Changing a nanobody against an anti-sigma factor antagonist

The target is an anti-sigma factor antagonist: MTHELTVRSRTGPAGPVIALAGELDHHTAPQVRALLPGLALRPGQQLVVDLARLTLCDSSGITVLIAARNLALAADATVVLTAVPDRVSRIIRTVGLEQVFHTHPTAQAAEAAWTPPSDSAPLLPPGR

The starting nanobody, numbered sequentially along its chain, is: EVQLVESGGGLVQAGGSLRLSCVASGITLSENIIAWYRQPPGNERDWVATIFGSDIFYADSVKGRFTVSRDNAKNTLYLQMNSLEPEDTATYYCWDLNHDIWGQGTLVTVSS

Backbone model:
Amino acid sequence: MTHELTVRSRTGPAGPVIALAGELDHHTAPQVRALLPGLALRPGQQLVVDLARLTLCDSSGITVLIAARNLALAADATVVLTAVPDRVSRIIRTVGLEQVFHTHPTAQAAEAAWTPPSDSAPLLPPGR
Amino acid sequence: EVQLVESGGGLVQAGGSLRLSCVASGITLSENIIAWYRQPPGNERDWVATIFGSDIFYADSVKGRFTVSRDNAKNTLYLQMNSLEPEDTATYYCWDLNHDIWGQGTLVTVSS
Repeated sequence: MTHELTVRSRTGPAGPVIALAGELDHHTAPQVRALLPGLALRPGQQLVVDLARLTLCDSSGITVLIAARNLALAADATVVLTAVPDRVSRIIRTVGLEQVFHTHPTAQAAEAAWTPPSDSAPLLPPGR
Repeated sequence: EVQLVESGGGLVQAGGSLRLSCVASGITLSENIIAWYRQPPGNERDWVATIFGSDIFYADSVKGRFTVSRDNAKNTLYLQMNSLEPEDTATYYCWDLNHDIWGQGTLVTVSS
């Protein structure tokens, strides 16, 4: 039971959404870090990291959030954290990273706030 | 045992420069989230900068004037402080998030 983490992913309208449930610590952080390179993140998209069900996050967990940010930046994309528990917000503030992570109350709110890049707007199919 | 030892503080004139050191033992600095904090006389501790791996983050009040660097061979963290102002007067601390360990601090006094 301790050191248990469930990671669920989906494709949202703004980009991939990963939801972390349980404990993000030294024992579970490698699982998430190994998942990150496989995300299909494209320029202008937004990687949502949903923390609504996160029950523990230590320094190893913070390093995972930094890794997710660096992945997004390397893809010319952004990262947002959603439903950040008060305890995690306090750690982020204590290490001075609150200006680094954009946050929203929910994944839905993050998707509603996202503005598609103009060059990735849908094109009408060409005529015959 | 984890220990952090700051040094390099002193008296410097406004506009001057100073380099602080934080020597660590019992941890590897490059594998940990480490921060510089400062405590002005009679005030609370203020965050200055954070380093993890090659990622470095600065408070707005010091951005462009202060630079963090690390010498992995010496397990030492540096804070290069340029264009110092009297409001930079404080005791400067390094801090390790994982172990919640603070150094003893080093006093920087910037005179006008």

All structures and binding effects described here are computed, and none is measured.

The first mutant puts Asp55Pro and Phe57Trp into CDR2 of the starting design, and here the pair sharply lowers predicted binding. Originally, Asp55 hydrogen-bonds to target Asn70, while Phe57 rests against target Arg69, Leu97 and Val100. The mutant cannot be placed reliably on the target. Proline lacks a hydrogen-bonding side chain and tryptophan needs extra room, so either could be responsible. The starting design remains the template, meaning the best design so far, from which each mutant is made.

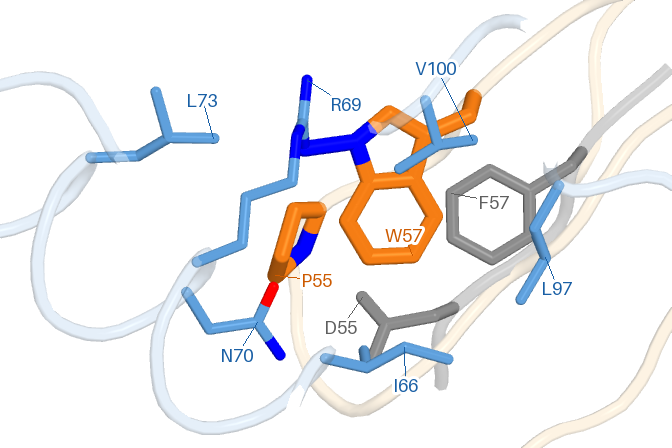
Asp55Pro and Phe57Trp near target Arg69, Asn70, Leu97 and Val100, with old side chains in gray, new ones in orange and target residues in blue. Throughout, dashed lines are the polar contacts of just the one model drawn; only those that persist from model to model count as bonds in the text.

With Tyr58Leu applied, binding to the target is predicted to be enhanced. Neither the old ring nor the smaller leucine makes a lasting contact with the target from this CDR2 position, so the contacts do not explain the gain. Leu58 joins the template.

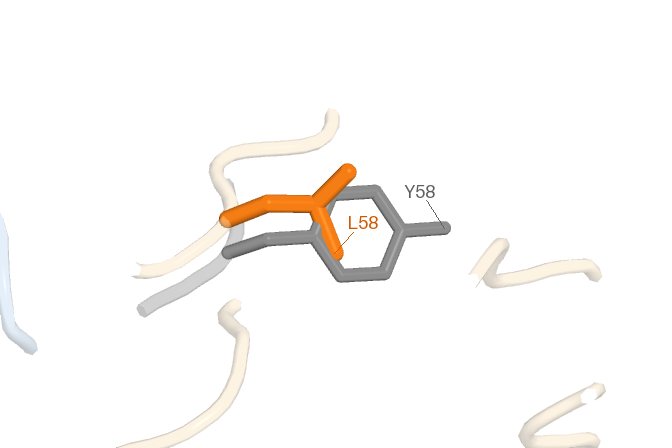
Tyr58Leu, with no target residue close enough to be drawn.

Phe52Tyr is expected to make the nanobody a tighter binder than the template. This CDR2 ring lies against target Thr63 and Ile66 both before and after the change, and tyrosine adds a hydrogen bond to target Arg33. The hydroxyl may help by offering a polar group at the edge of the contact while leaving the ring's packing intact. Tyr52 is carried forward.

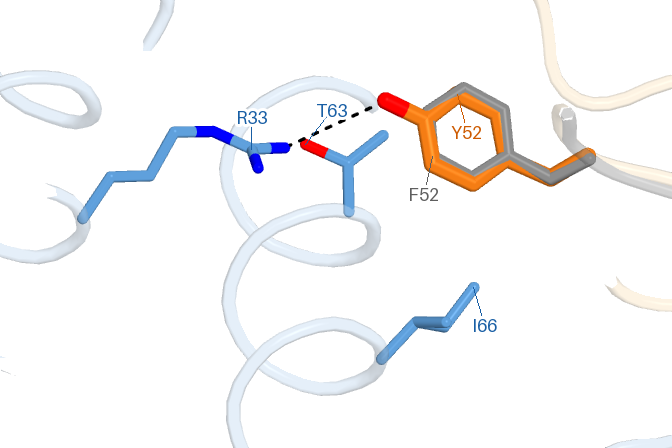
Phe52Tyr beside target Arg33, Thr63 and Ile66.

Engineered into the template's CDR2, Phe57Leu and Leu58Ile greatly loosen modelled binding. Leu57 still meets target Leu97 and Val100 but no longer reaches Arg69, and Ile58 loses the faint contact that Leu58 has with target Gln99 in this template. Elsewhere, binder Trp47 picks up that glutamine, and binder Ile33 loses target Val95. Removing the broad aromatic ring is a plausible cause, although the two changes cannot be separated. Neither is kept.

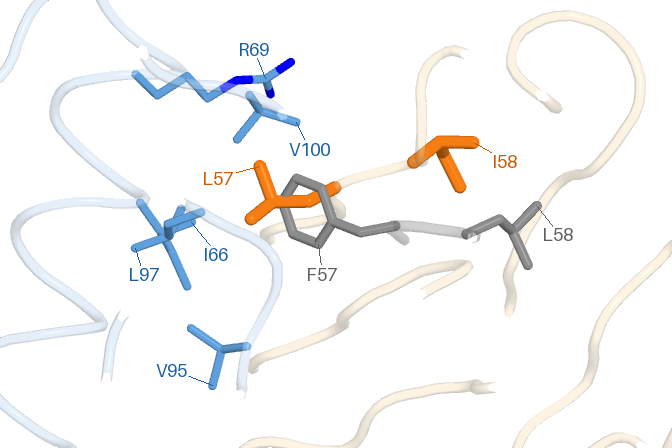
Phe57Leu and Leu58Ile with target Arg69, Val95, Leu97 and Val100.

For the Thr50Ile mutant, computed binding deteriorates severely. Thr50, in CDR2, both touches target Val95 and hydrogen-bonds to its backbone, whereas the mutant has no dependable bound structure. Isoleucine branches like threonine but has an ethyl group in place of the hydroxyl, which probably deprives the target backbone of a partner and crowds it as well. Thr50 stays.

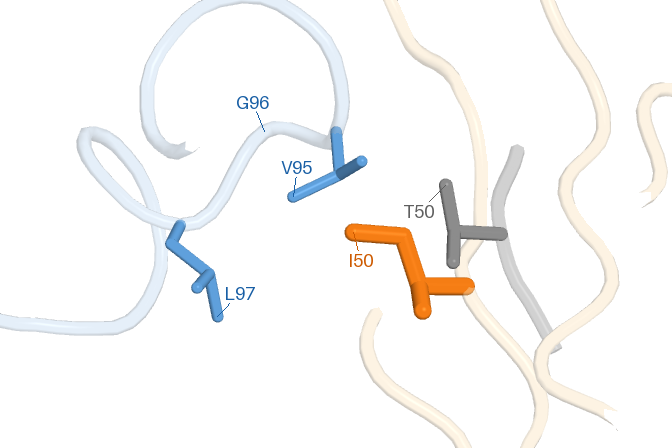
Thr50Ile next to target Val95, Gly96 and Leu97.

Should Ile33Leu be made, recognition of the target is predicted to deteriorate greatly. From CDR1, Ile33 spans target Ile62, Thr63 and Val95, of which leucine retains only Ile62. The two side chains are alike in size and hydrophobicity, so the fit seems to depend on where the chain branches. The template keeps Ile33.

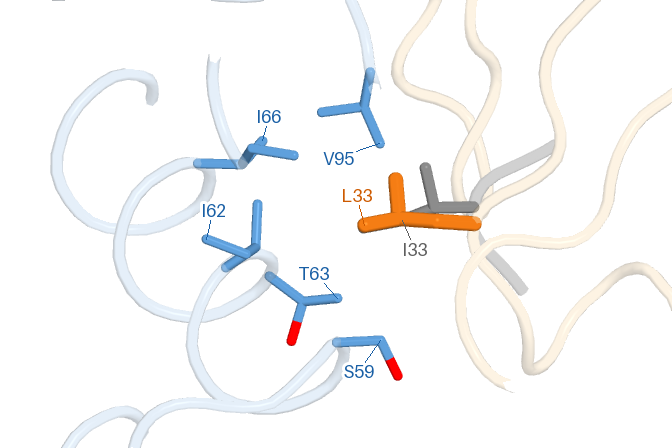
Ile33Leu among target Ser59, Ile62, Thr63, Ile66 and Val95.

In CDR3, Leu97Asn lowers predicted binding by a wide margin. The binder's Leu97 sits against target Ser59, Ile91 and Val95, while asparagine reaches only Val95. Binder Trp47, in the framework, also loses both its packing and its backbone hydrogen bond with that valine. A polar amide appears poorly suited to this largely hydrophobic patch, and the disturbance seems to spread. The change is dropped.

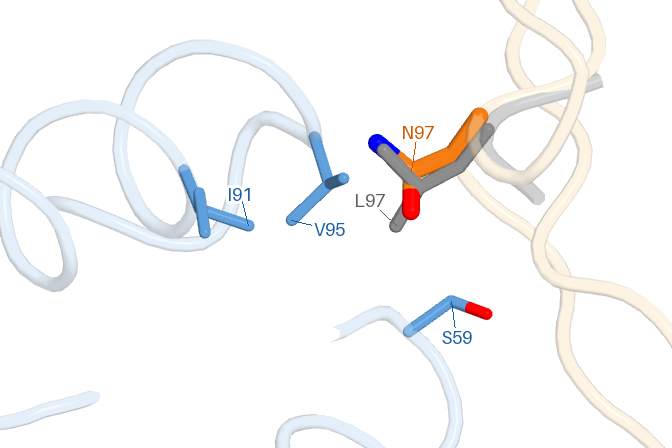
Binder Leu97Asn facing target Ser59, Ile91 and Val95.

With Leu97Thr applied at the same binder position, binding is expected to be reduced. Threonine also holds on to target Val95 while losing Ser59 and Ile91, and this time binder Trp95 loses its contact with target Val95. Threonine's methyl group offers some nonpolar surface, but the side chain is probably too short to cover the patch. Leucine is retained.

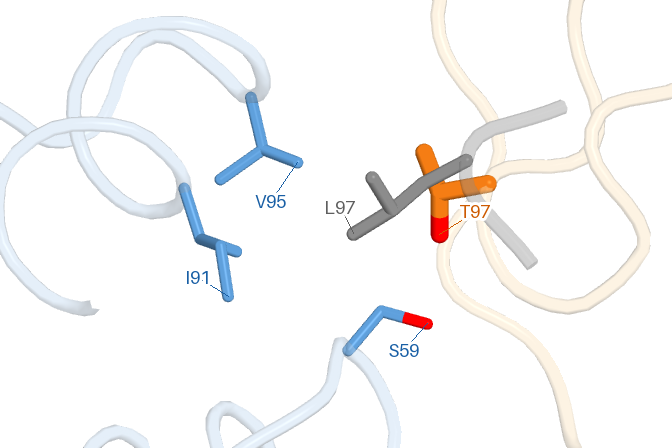
Binder Leu97Thr facing target Ser59, Ile91 and Val95.

Together, Asp55Asn and His99Ser make the nanobody a tighter binder than the template in the predictions. In CDR2, Asn55 preserves the hydrogen bond to target Asn70 and adds packing against target Ile66. Binder position 99, in CDR3, has no stable contact with either side chain. A neutral amide may settle beside a hydrophobic residue more easily than a charged carboxylate does, but neither change is tested alone, so the credit stays with the pair. Both enter the template.

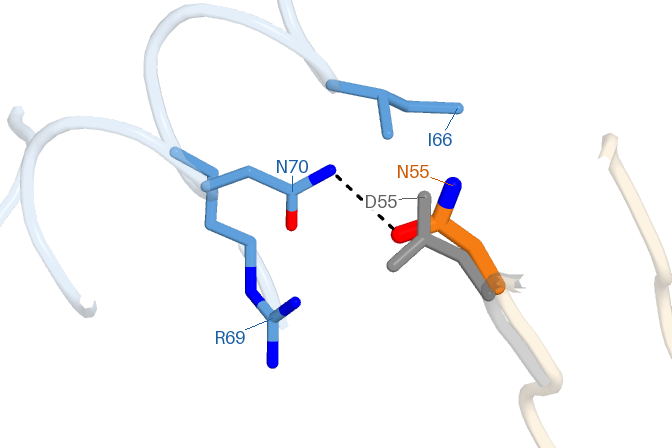
Asp55Asn near target Ile66, Arg69 and Asn70.

Introduced into this template, Thr28Ile and Asn98Asp roughly preserve computed binding. Position 28, in CDR1, does not engage the target consistently before or after. In CDR3, Asp98 touches and hydrogen-bonds to target Ser59 just as Asn98 does, which is reasonable because both have a similar shape and can accept a bond from a serine hydroxyl. With no clear gain, the template is unchanged.

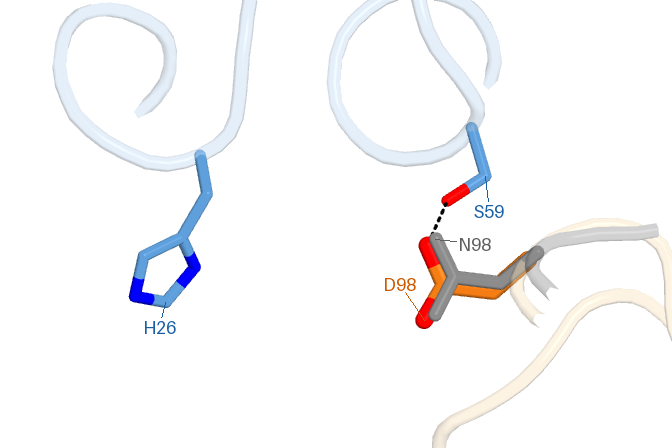
Asn98Asp beside target His26 and Ser59.

For the Tyr52Val mutant, binding is predicted to weaken. In the current template, Tyr52 covers target Thr63 and Ile66, although its earlier hydrogen bond to Arg33 no longer appears. Valine reaches only Thr63. Other contacts shift too: binder Ile33 trades target Thr63 for Ser59, binder Phe57 picks up target Ile66, and binder Asn98 bonds to the backbone of target Ser59. These adjustments apparently fail to make up for the ring, and Tyr52 stays.

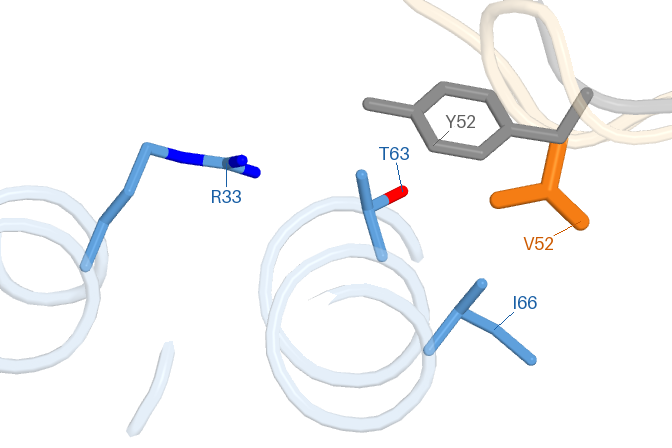
Tyr52Val with target Arg33, Thr63 and Ile66.

Should Phe57Lys be made, modelled recognition of the target falls off steeply. Phe57 now lies against target Leu97 and Val100, and with lysine there is no convincing placement of the nanobody. Because this change comes alone, it shows that the position matters in its own right. A flexible, charged side chain is presumably a poor substitute for a flat ring on these hydrophobic residues. The mutant is set aside.

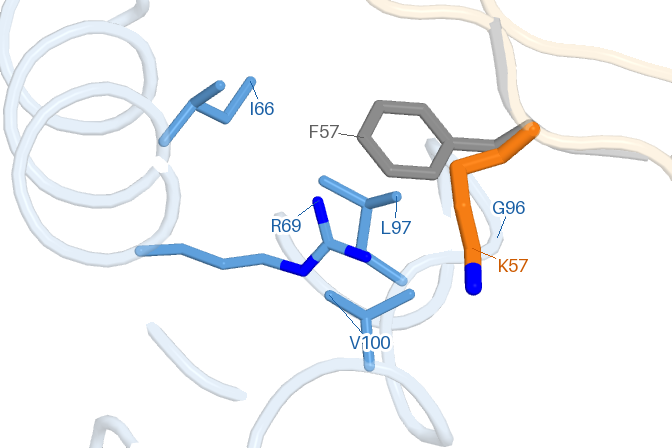
Phe57Lys, laid onto the template's pose, near target Ile66, Arg69, Leu97 and Val100.

Here Tyr52Asn combined with Phe57Tyr strongly lowers expected binding. The template's two CDR2 rings cover target Thr63 and Ile66, and target Leu97 and Val100, respectively. The mutant's bound position is too uncertain to assign contacts. Asparagine removes one ring, and tyrosine puts a hydroxyl on the other near nonpolar residues, so either or both may do the harm. Neither is adopted.

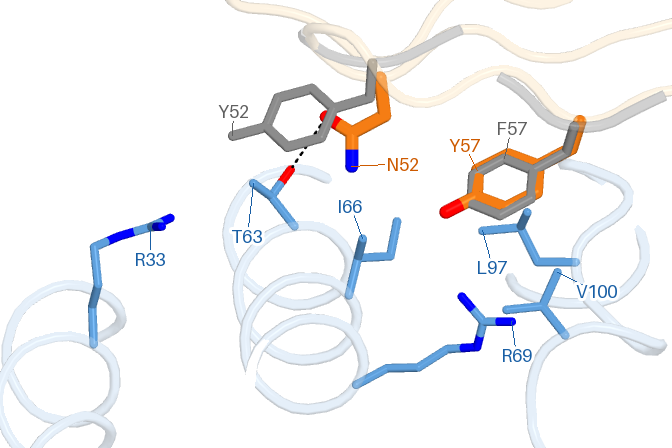
Tyr52Asn and Phe57Tyr with target Thr63, Ile66, Leu97 and Val100.

With Tyr52Gln and Asn55Gln applied, predicted binding is much reduced. Gln52 still touches target Thr63 and Ile66, and Gln55 still bonds to target Asn70, but position 55 loses its packing against Ile66. Binder Ile33 again exchanges target Thr63 for Ser59. These modest differences only partly explain so large a drop. One possibility is that flexible glutamines cost more to hold in place than a ring and a shorter amide do. The template stands.

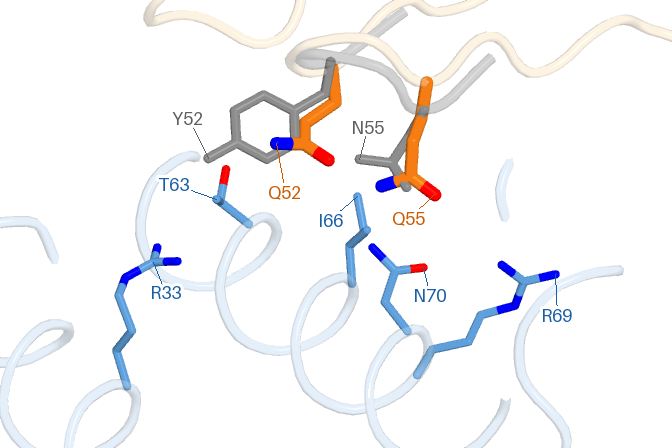
Tyr52Gln and Asn55Gln near target Arg33, Thr63, Ile66 and Asn70.

Leu97Ile, in CDR3, is expected to give a looser binder than the template. Isoleucine keeps target Val95 but loses Ser59 and Ile91, as asparagine and threonine do. Since isoleucine is just as hydrophobic as leucine, polarity cannot be the whole explanation at this position. Leucine branches farther from the backbone, which probably puts its methyl groups where the patch can use them. It remains in the template.

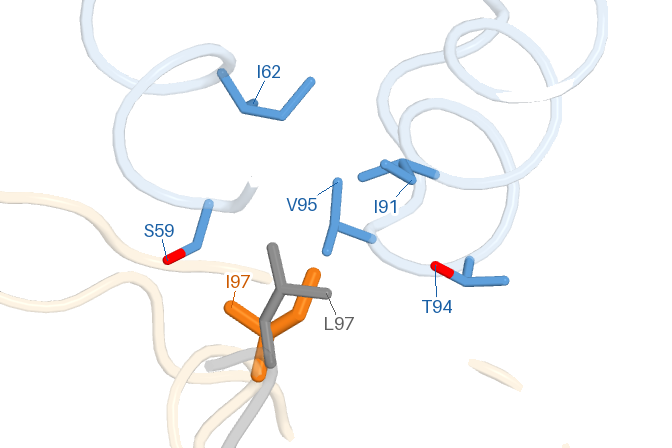
Binder Leu97Ile among target Ser59, Ile62, Ile91, Thr94 and Val95.

Built into the template's CDR2, Tyr52Asp and Phe57Tyr loosen modelled binding drastically. No trustworthy complex emerges, so the fate of the contacts with target Thr63, Ile66, Leu97 and Val100 is unknown. Aspartate would put a short, charged group where a ring meets target Ile66, which seems unfavorable. Phe57Tyr is again paired with the loss of Tyr52, leaving its own effect unresolved. Both changes are discarded.

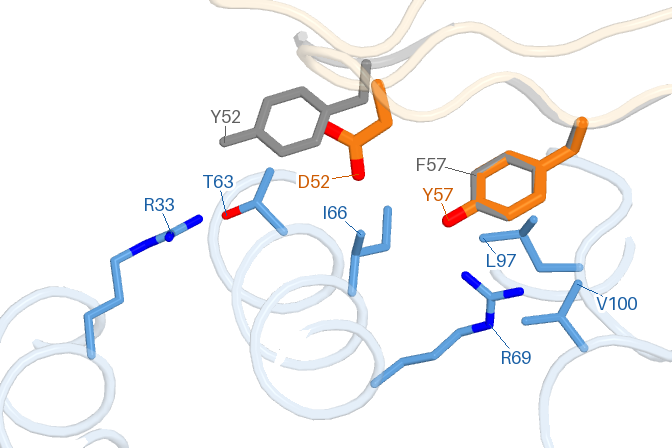
Tyr52Asp and Phe57Tyr, laid onto the template's pose, with target Thr63, Ile66, Leu97 and Val100.

For the Asn98Ser mutant, computed binding persists about unchanged. Asn98 packs and hydrogen-bonds with target Ser59, whereas the shorter serine only grazes it. This suggests that the CDR3 hydrogen bond adds little overall, as can happen when water serves equally well as a partner. The template keeps Asn98.

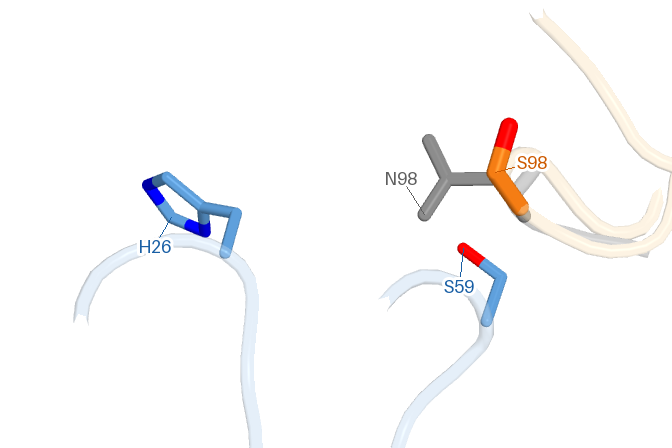
Asn98Ser beside target His26 and Ser59.

Should Leu58Tyr be made, restoring the starting CDR2 residue, recognition of the target is predicted to continue much as before. Neither side chain holds a steady contact with the target. The earlier advantage of leucine therefore does not show in this background, and the contacts give no reason why. Leu58 stays, since reversing it brings no clear gain.

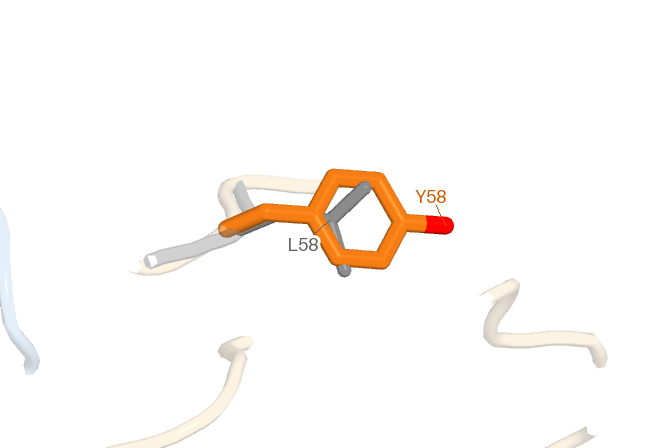
Leu58Tyr, with no target residue near enough to be shown.

Here Phe57Pro lowers predicted binding severely. The ring that covers target Leu97 and Val100 is gone, and the mutant finds no well-defined position on the target. Proline is nonpolar, but it has little reach and restricts the backbone, so it may both uncover the patch and distort CDR2. Phe57 is retained.

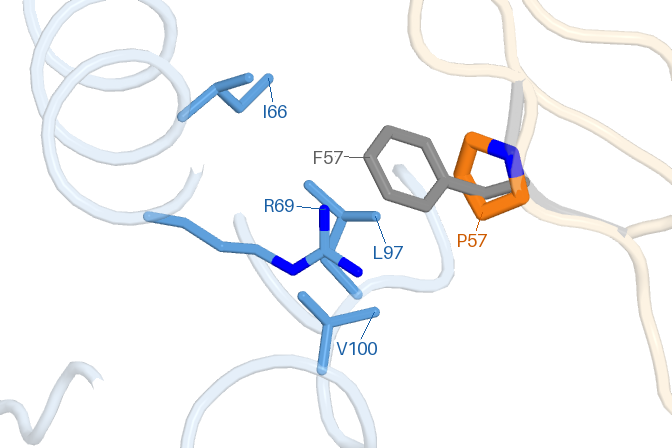
Phe57Pro, laid onto the template's pose, near target Ile66, Arg69, Leu97 and Val100.

The best design overall carries Phe52Tyr, Asp55Asn, Tyr58Leu and His99Ser. It is predicted to bind far better than the starting nanobody, and its interface is modelled with confidence. Its sequence is: EVQLVESGGGLVQAGGSLRLSCVASGITLSENIIAWYRQPPGNERDWVATIYGSNIFLADSVKGRFTVSRDNAKNTLYLQMNSLEPEDTATYYCWDLNSDIWGQGTLVTVSS

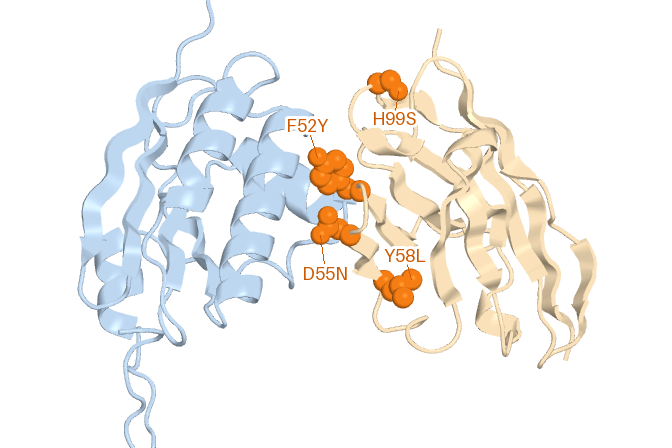
The whole final complex, with the target in pale blue, the binder in pale orange and the side chains that differ from the start as orange spheres.

Against this target, the predictions favor closely fitted hydrophobic side chains around a set of hydrogen bonds to the target backbone. Target Val95 is the center of the site, surrounded by binder Ile33, Trp47, Thr50, Trp95 and Leu97. Binder Trp47 and Thr50 bond to its backbone, and binder Tyr37 bonds to that of target Thr94. The binder's Tyr37, Trp47 and Trp95 are never varied, so their importance rests on contacts alone. Among the residues tried, the binder does best with a small hydroxyl-bearing threonine at 50, isoleucine at 33 and leucine at 97. Even exchanging leucine and isoleucine at those last two positions weakens predicted binding.

In CDR2, the predictions favor tyrosine at 52 over target Thr63 and Ile66, and phenylalanine at 57 over target Leu97 and Val100. At binder position 55 they favor a short, neutral amide that reaches target Asn70 and Ile66, although that gain is shared with His99Ser. Binder positions 58 and 98 look more forgiving, with leucine or tyrosine tolerated at the first and small polar residues at the second. The changes to avoid are those that remove either CDR2 ring at 52 or 57, replace the hydroxyl at 50 with hydrocarbon, alter the branching at 33, or put a polar or differently branched side chain at binder position 97.